# Side-chain replacements in a minibinder against an Rrf2 family regulator

The starting design is a helical minibinder of 63 residues, modelled against an Rrf2 family transcriptional regulator from Gemmataceae.

Target sequence: MLFSKKAEYACVAMLDLAVRHQSPQPVRLKAIADANEIPDRFLVQIMLQLKGAGLVLSTRGASGGYLLATPPDKISLASIIDVIDRTDPPPPETVSPTASILVRTIREAWGDILQAQRRILETTTLADLVRRSETVNDFAYQI

Starting design: SRALRRAAARVRRLRPDVPDAYVDEAFDEVETNFDDDDDGPEAEQYYYDILLDFVNYLREQNA

Co-folded model of the target and the binder:
């Protein structure tokens, strides 16, 4: 699996905030959880991590809730996943000098695949995904 | 809500190992984001579970 279920929920929650960003009002976590079927208790943990990393801001009170701290076009999927899964990038895999050439060849191909995955995560922004969600919605109305 | 206040009191009573400041921070978060003025016993248990998760998170961050 490319990333945890918690990271997936975090990406969905951040996308919900991004969709609402054009009229920037704080959004209650309950509203995000109910709209996207995210367990309330997971969402609390997720949003605390994102707030600690500076990706969201929170406000208190009757009109309180969460907002994006950074515009959607500046937030990549990679940045969200890195906060939630909190892994340092591993050092480049060192191929064992005693492994067969065929084993080393396959491990290098795996490395290329992981690198391509990383590039996609780094270049896919919430703004891109907001635009994609609007296209899907327009298609649903045509059916 | 009264259910949220009862839930917080329950956390303080059942978790004396936790500083009151953590419960206060958890209370503010739940009040802002989840409190819908539901005062029934099901609401109290719901708030208690969320408060406890938040308090445990804060303790882990500061351990």

The binder meets the target with its second and third helices. On helix 2, Asp28 forms a salt bridge with target Arg60, Glu29 hydrogen bonds to target Tyr66, and Thr32, Asn33 and Phe34 lie along the target segment from Arg28 to Lys30. On helix 3, Tyr46, Asp53, Phe54 and Tyr57 face the target's helical stretch from Asp40 to Gln49. All structures and effects on binding are computed, not measured.

Each trial modifies the incumbent, the best design so far, and is compared with it.

## Trial 1: T32A

Alanine replaces binder Thr32, which rests against target Arg60 and Gly64 and hydrogen bonds through its backbone to Arg28. Predicted binding is weaker, and the starting design stays. The variant has no reliable pose, so lost packing against the target loop is only a possible cause.

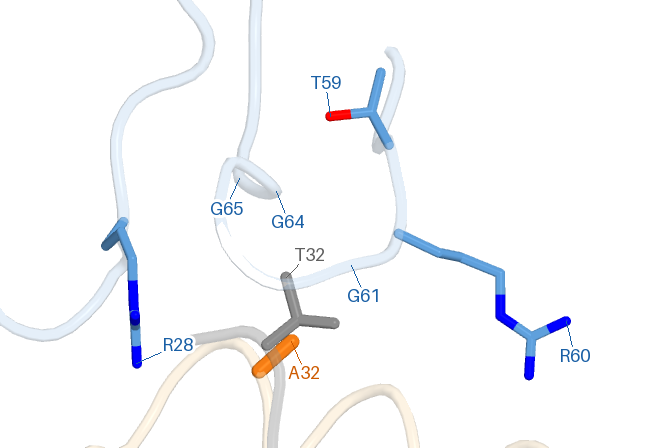
T32A near target Arg28, Arg60 and Gly64, with the old side chain gray, the new one orange and target residues blue. Here and below, any dashes link polar atoms that lie close in one sampled model; the text goes by what most predictions agree on, which may be fewer bonds.

## Trial 2: D53V

Binder Asp53, on helix 3, lies against target Arg41 and forms a salt bridge with it. Its replacement by valine gives a large predicted gain and becomes the incumbent. Val53 touches target Arg41 and Val44. Elsewhere, binder Tyr57 gains a hydrogen bond to the target Leu48 backbone, and binder Glu29 loses its packing against target Tyr66. Nonpolar contact with Val44 and the arginine's carbon chain is probably worth more here than the charge pair.

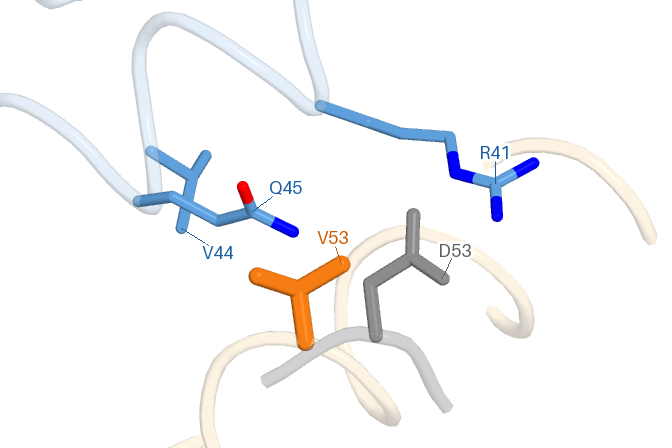
D53V beside target Arg41, Val44 and Gln45.

## Trial 3: D36E/Y57V

The binder's loop residue Asp36 forms a salt bridge with target Arg28, while Tyr57 touches target Leu48 and bonds to its backbone. With both replaced, predicted binding is about the same, and the incumbent stands. Glu36 only grazes target Lys30, and Val57 contacts target Gln45 and Leu48. Binder Gln61 takes over the hydrogen bond to Leu48, which may help offset the losses.

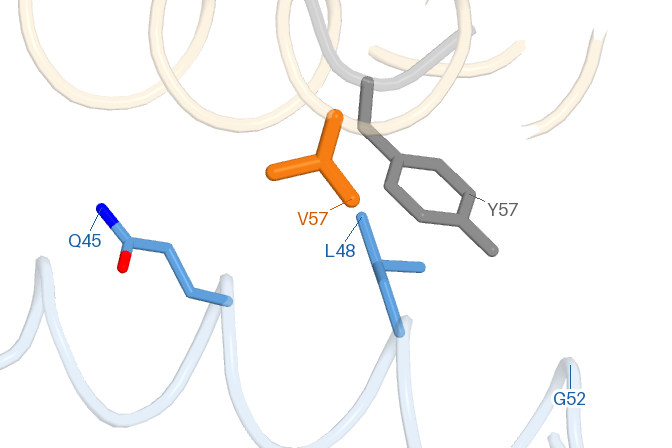
Y57V with target Gln45, Leu48 and Gly52.

## Trial 4: F54L

Leucine replaces binder Phe54, whose ring covers target Val44 and Leu48. The variant is predicted to bind far worse and is dropped. Leu54 keeps both partners, binder Ile50 now reaches target Val44, and binder Glu29 loses a hydrogen bond to target Ser58. A smaller side chain may fill this patch less well in this design, though the contacts hardly explain so large a loss.

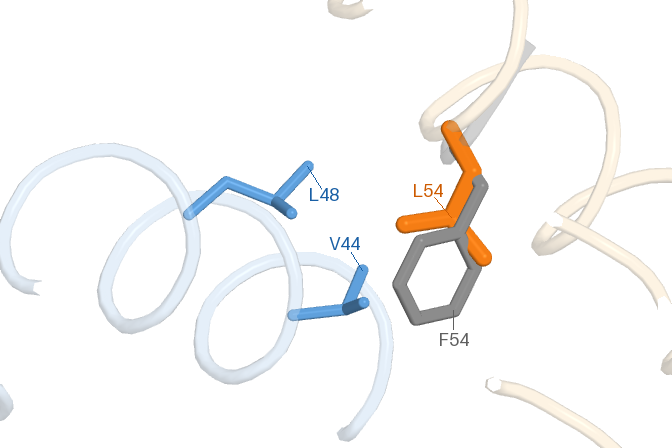
F54L against target Val44 and Leu48.

## Trial 5: D35A/I50L

Binder Asp35, in the loop, bonds through its backbone to target Arg28, and Ile50, on helix 3, only skims target Asp40 and Val44. The double replacement is computed to be favorable and joins D53V in the incumbent. Ala35 keeps the backbone bond and Leu50 settles against target Asp40 and Arg41, although target Arg28 loses its links to binder Asp36 and the Asn33 backbone. Leucine's shape may reach the target helix better, but neither replacement is tested alone.

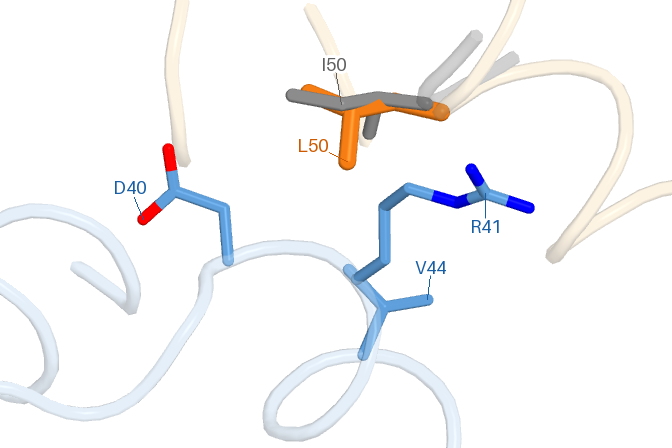
I50L near target Asp40, Arg41 and Val44.

## Trial 6: N33E/Y57Q

Binder Asn33 nestles against target Leu29 and Tyr66, hydrogen bonds to the Leu29 backbone and shares a main-chain bond with Lys30. It is replaced along with binder Tyr57, the partner of target Leu48. A large predicted loss follows, and the pair is discarded. No dependable pose emerges. Glutamate may be too long for the asparagine's site, but Y57Q could also contribute.

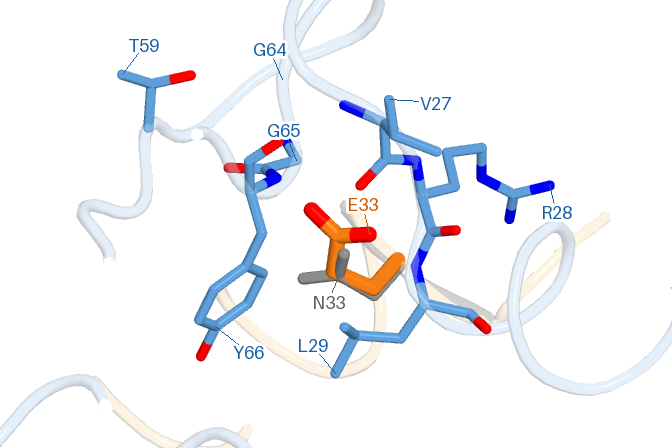
N33E laid onto the earlier design's pose, near target Arg28, Leu29 and Tyr66.

## Trial 7: T32E/V53H

In the incumbent, Thr32 contacts target Arg28, Arg60 and Gly64 and bonds to the Gly61 backbone, while Val53 meets target Arg41, Val44 and Gln45. Replacing both makes predicted binding much weaker, so neither change is kept. The variant cannot be placed with confidence. Both new side chains are larger and more polar, and either might disturb a close fit.

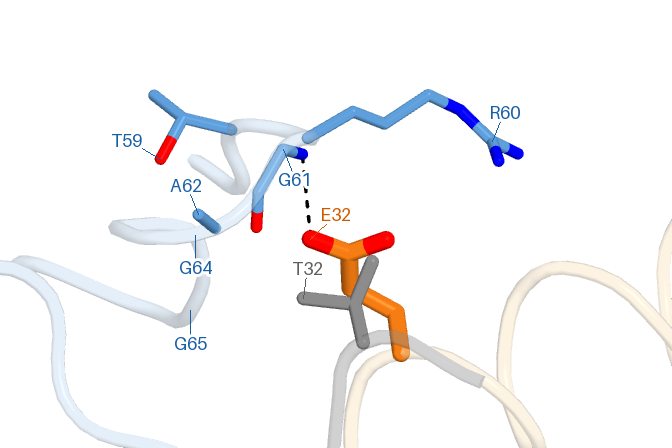
T32E beside target Arg60, Gly61 and Gly64.

## Trial 8: N33W

Tryptophan takes the place of binder Asn33, next to target Leu29, Lys30 and Tyr66. This is computed to be strongly unfavorable, and asparagine stays. The pose is uncertain, but the bulky indole probably cannot fit where the small amide bonds to the target backbone.

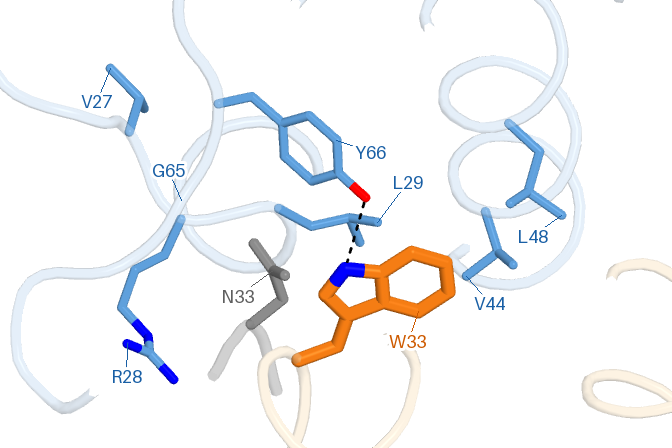
N33W among target Leu29, Val44, Leu48 and Tyr66.

## Trial 9: F34I

Binder Phe34, at the end of helix 2, sits among target Leu29, Lys30, Asp40 and Val44. With isoleucine there, the modelled interface deteriorates sharply, and the incumbent holds. No trustworthy contacts can be read. A shorter, branched side chain presumably cannot span the surface that the ring covers.

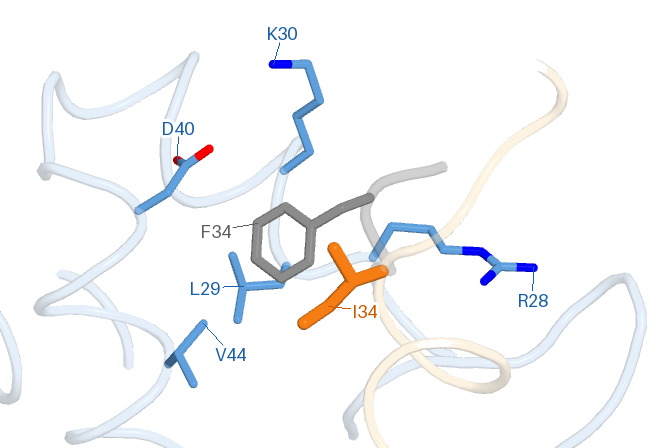
F34I with target Leu29, Lys30, Asp40 and Val44.

## Trial 10: N33Q/F34V

This trial lengthens binder Asn33 and shrinks Phe34, neighbors that both contact target Leu29 and Lys30. The result is predicted to bind far worse and is set aside. Its placement is unresolved. A displaced amide, a missing ring or both could be responsible.

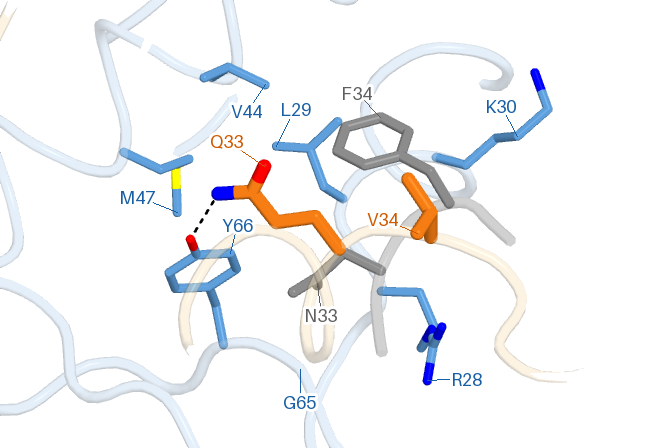
N33Q/F34V near target Leu29, Lys30, Val44 and Tyr66.

## Trial 11: E31Q

Glutamine replaces binder Glu31, a helix 2 residue in only glancing contact with target Arg28. Predicted binding is essentially unchanged, and Glu31 is retained. Gln31 is just as peripheral, while binder Asp49 gains a salt bridge with target Arg41. The charge at position 31 seems to matter little.

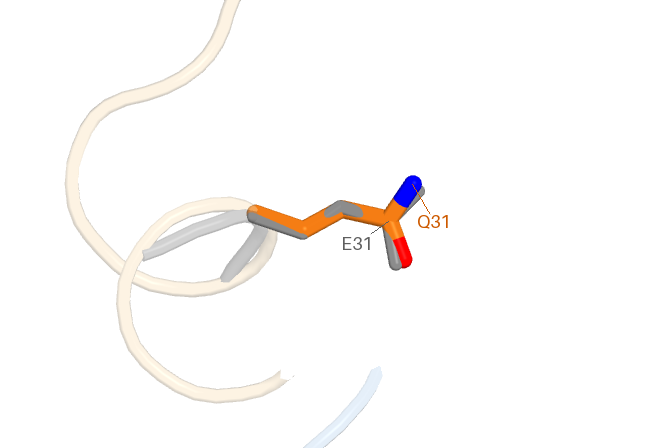
E31Q, with no target residue close enough to be drawn.

## Trial 12: T32E

Glutamate alone now replaces binder Thr32, beside the target loop carrying Arg60, Gly61 and Gly64. The outcome is a predicted loss, so threonine remains. Glu32 preserves the hydrogen bonds to target Arg28 and Gly61 and the contact with Arg60, but no longer rests on Gly64. Since alanine also fares worse, threonine's compact, branched shape appears to suit this loop.

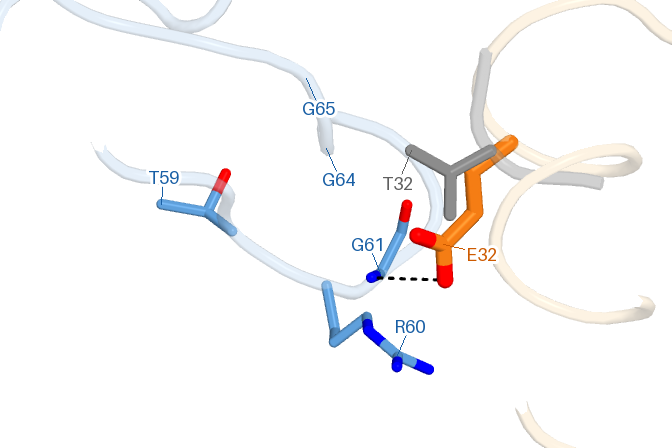
T32E with target Thr59, Arg60, Gly61 and Gly64.

## Trial 13: E31D/F34L

Binder Glu31, which brushes target Arg28, becomes aspartate, and Phe34, which bridges target Leu29 and Val44, becomes leucine. The pair is computed to be highly unfavorable and is not carried forward. There is no credible pose to inspect. Loss of the ring is the likelier cause given F34I, though this trial does not isolate it.

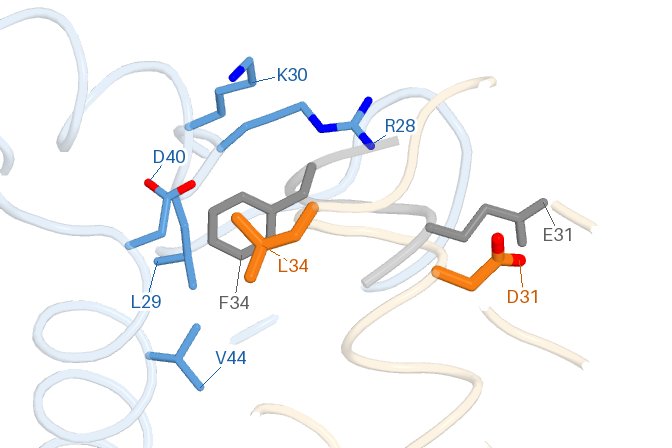
E31D/F34L near target Arg28, Leu29, Asp40 and Val44.

## Trial 14: N33Y/F34Y

Tyrosines replace binder Asn33 and Phe34, both in contact with target Leu29 and Lys30. Predicted binding is far weaker, leaving the incumbent in place. The binding geometry is unclear. A ring at position 33 may crowd the site, as suspected for tryptophan, so the effect of the extra hydroxyl at 34 remains unknown.

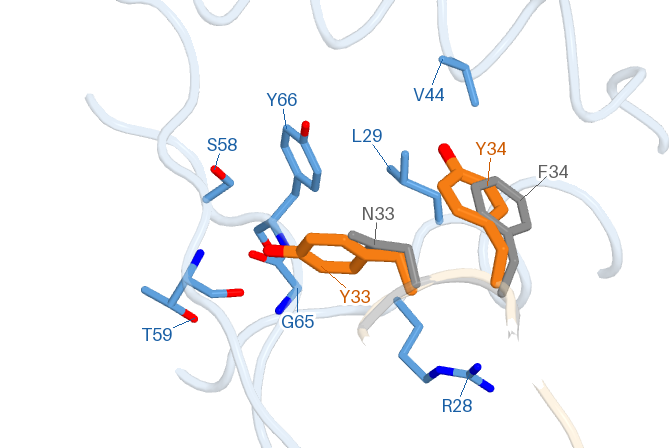
N33Y/F34Y laid onto the earlier design's pose, near target Leu29, Val44 and Tyr66.

## Trial 15: D49E

Binder Asp49, on helix 3, scarcely reaches target Arg41. Lengthening it to glutamate is computed to be about neutral, and the change is not adopted. Glu49 does form a salt bridge with Arg41, but the cost of desolvating and ordering the side chains may cancel the benefit.

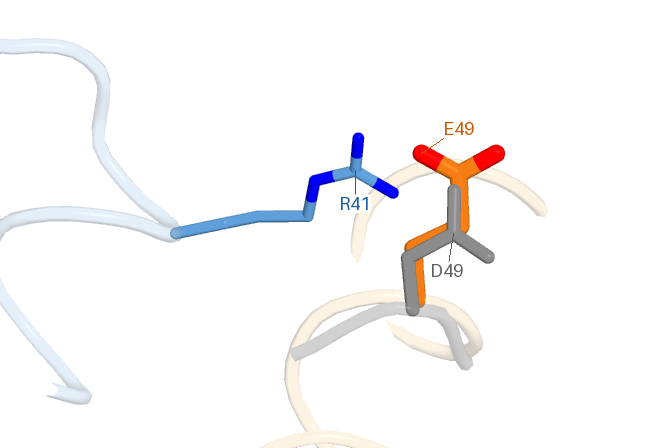
D49E beside target Arg41.

## Trial 16: D49S/F54L

Serine replaces binder Asp49, at the fringe of target Arg41, and leucine replaces binder Phe54, over target Val44 and Leu48. The variant is predicted to bind about as well as the incumbent, which stays. Both positions keep their contacts. Binder Tyr57 trades its bond to the target Leu48 backbone for packing against Gln45 and Gln49, and binder Glu29 loses its links to target Lys51 and Ser58 while settling against Tyr66. The contrast with trial 4 suggests that the cost of F54L depends on its surroundings, which now include binder Ala35, Ser49 and Leu50.

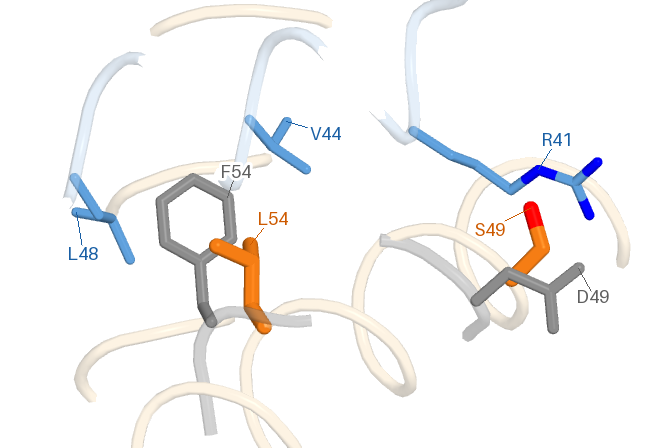
D49S/F54L with target Arg41, Val44 and Leu48.

## The final design and what the target wants

The best design carries D35A/I50L/D53V and is predicted to bind far better than the start.

Final design: SRALRRAAARVRRLRPDVPDAYVDEAFDEVETNFADDDDGPEAEQYYYDLLLVFVNYLREQNA

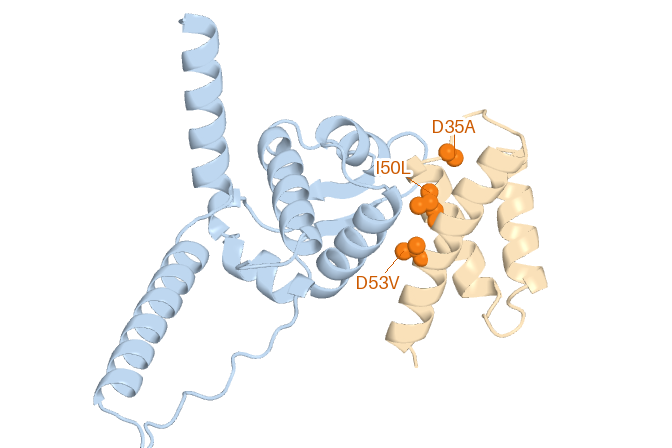
The final complex, with the target pale blue, the binder pale orange and the side chains changed by D35A/I50L/D53V as orange spheres.

On binder helix 2, the predictions favor a compact threonine at 32 against the target's glycine-rich loop, a small asparagine amide at 33 bonding to the target Leu29 backbone, and a phenylalanine ring at 34 between target Leu29 and Val44. Every variant altering these positions is predicted to bind worse, which argues especially against bulk at 33 and smaller aliphatic residues at 34. Binder Asp28, Glu29 and Tyr46 supply polar contacts, but their importance is untested.

On helix 3, the predictions favor nonpolar packing along target Arg41, Val44 and Leu48. Valine at 53 has the clearest support, while leucine at 50 is supported only together with alanine at 35. Phenylalanine is the safer choice at 54, since leucine is tolerated in just one of two settings. Binder positions 31, 36, 49 and 57 accept some change, and a salt bridge to target Arg41 is not worth pursuing at the expense of close hydrophobic contact.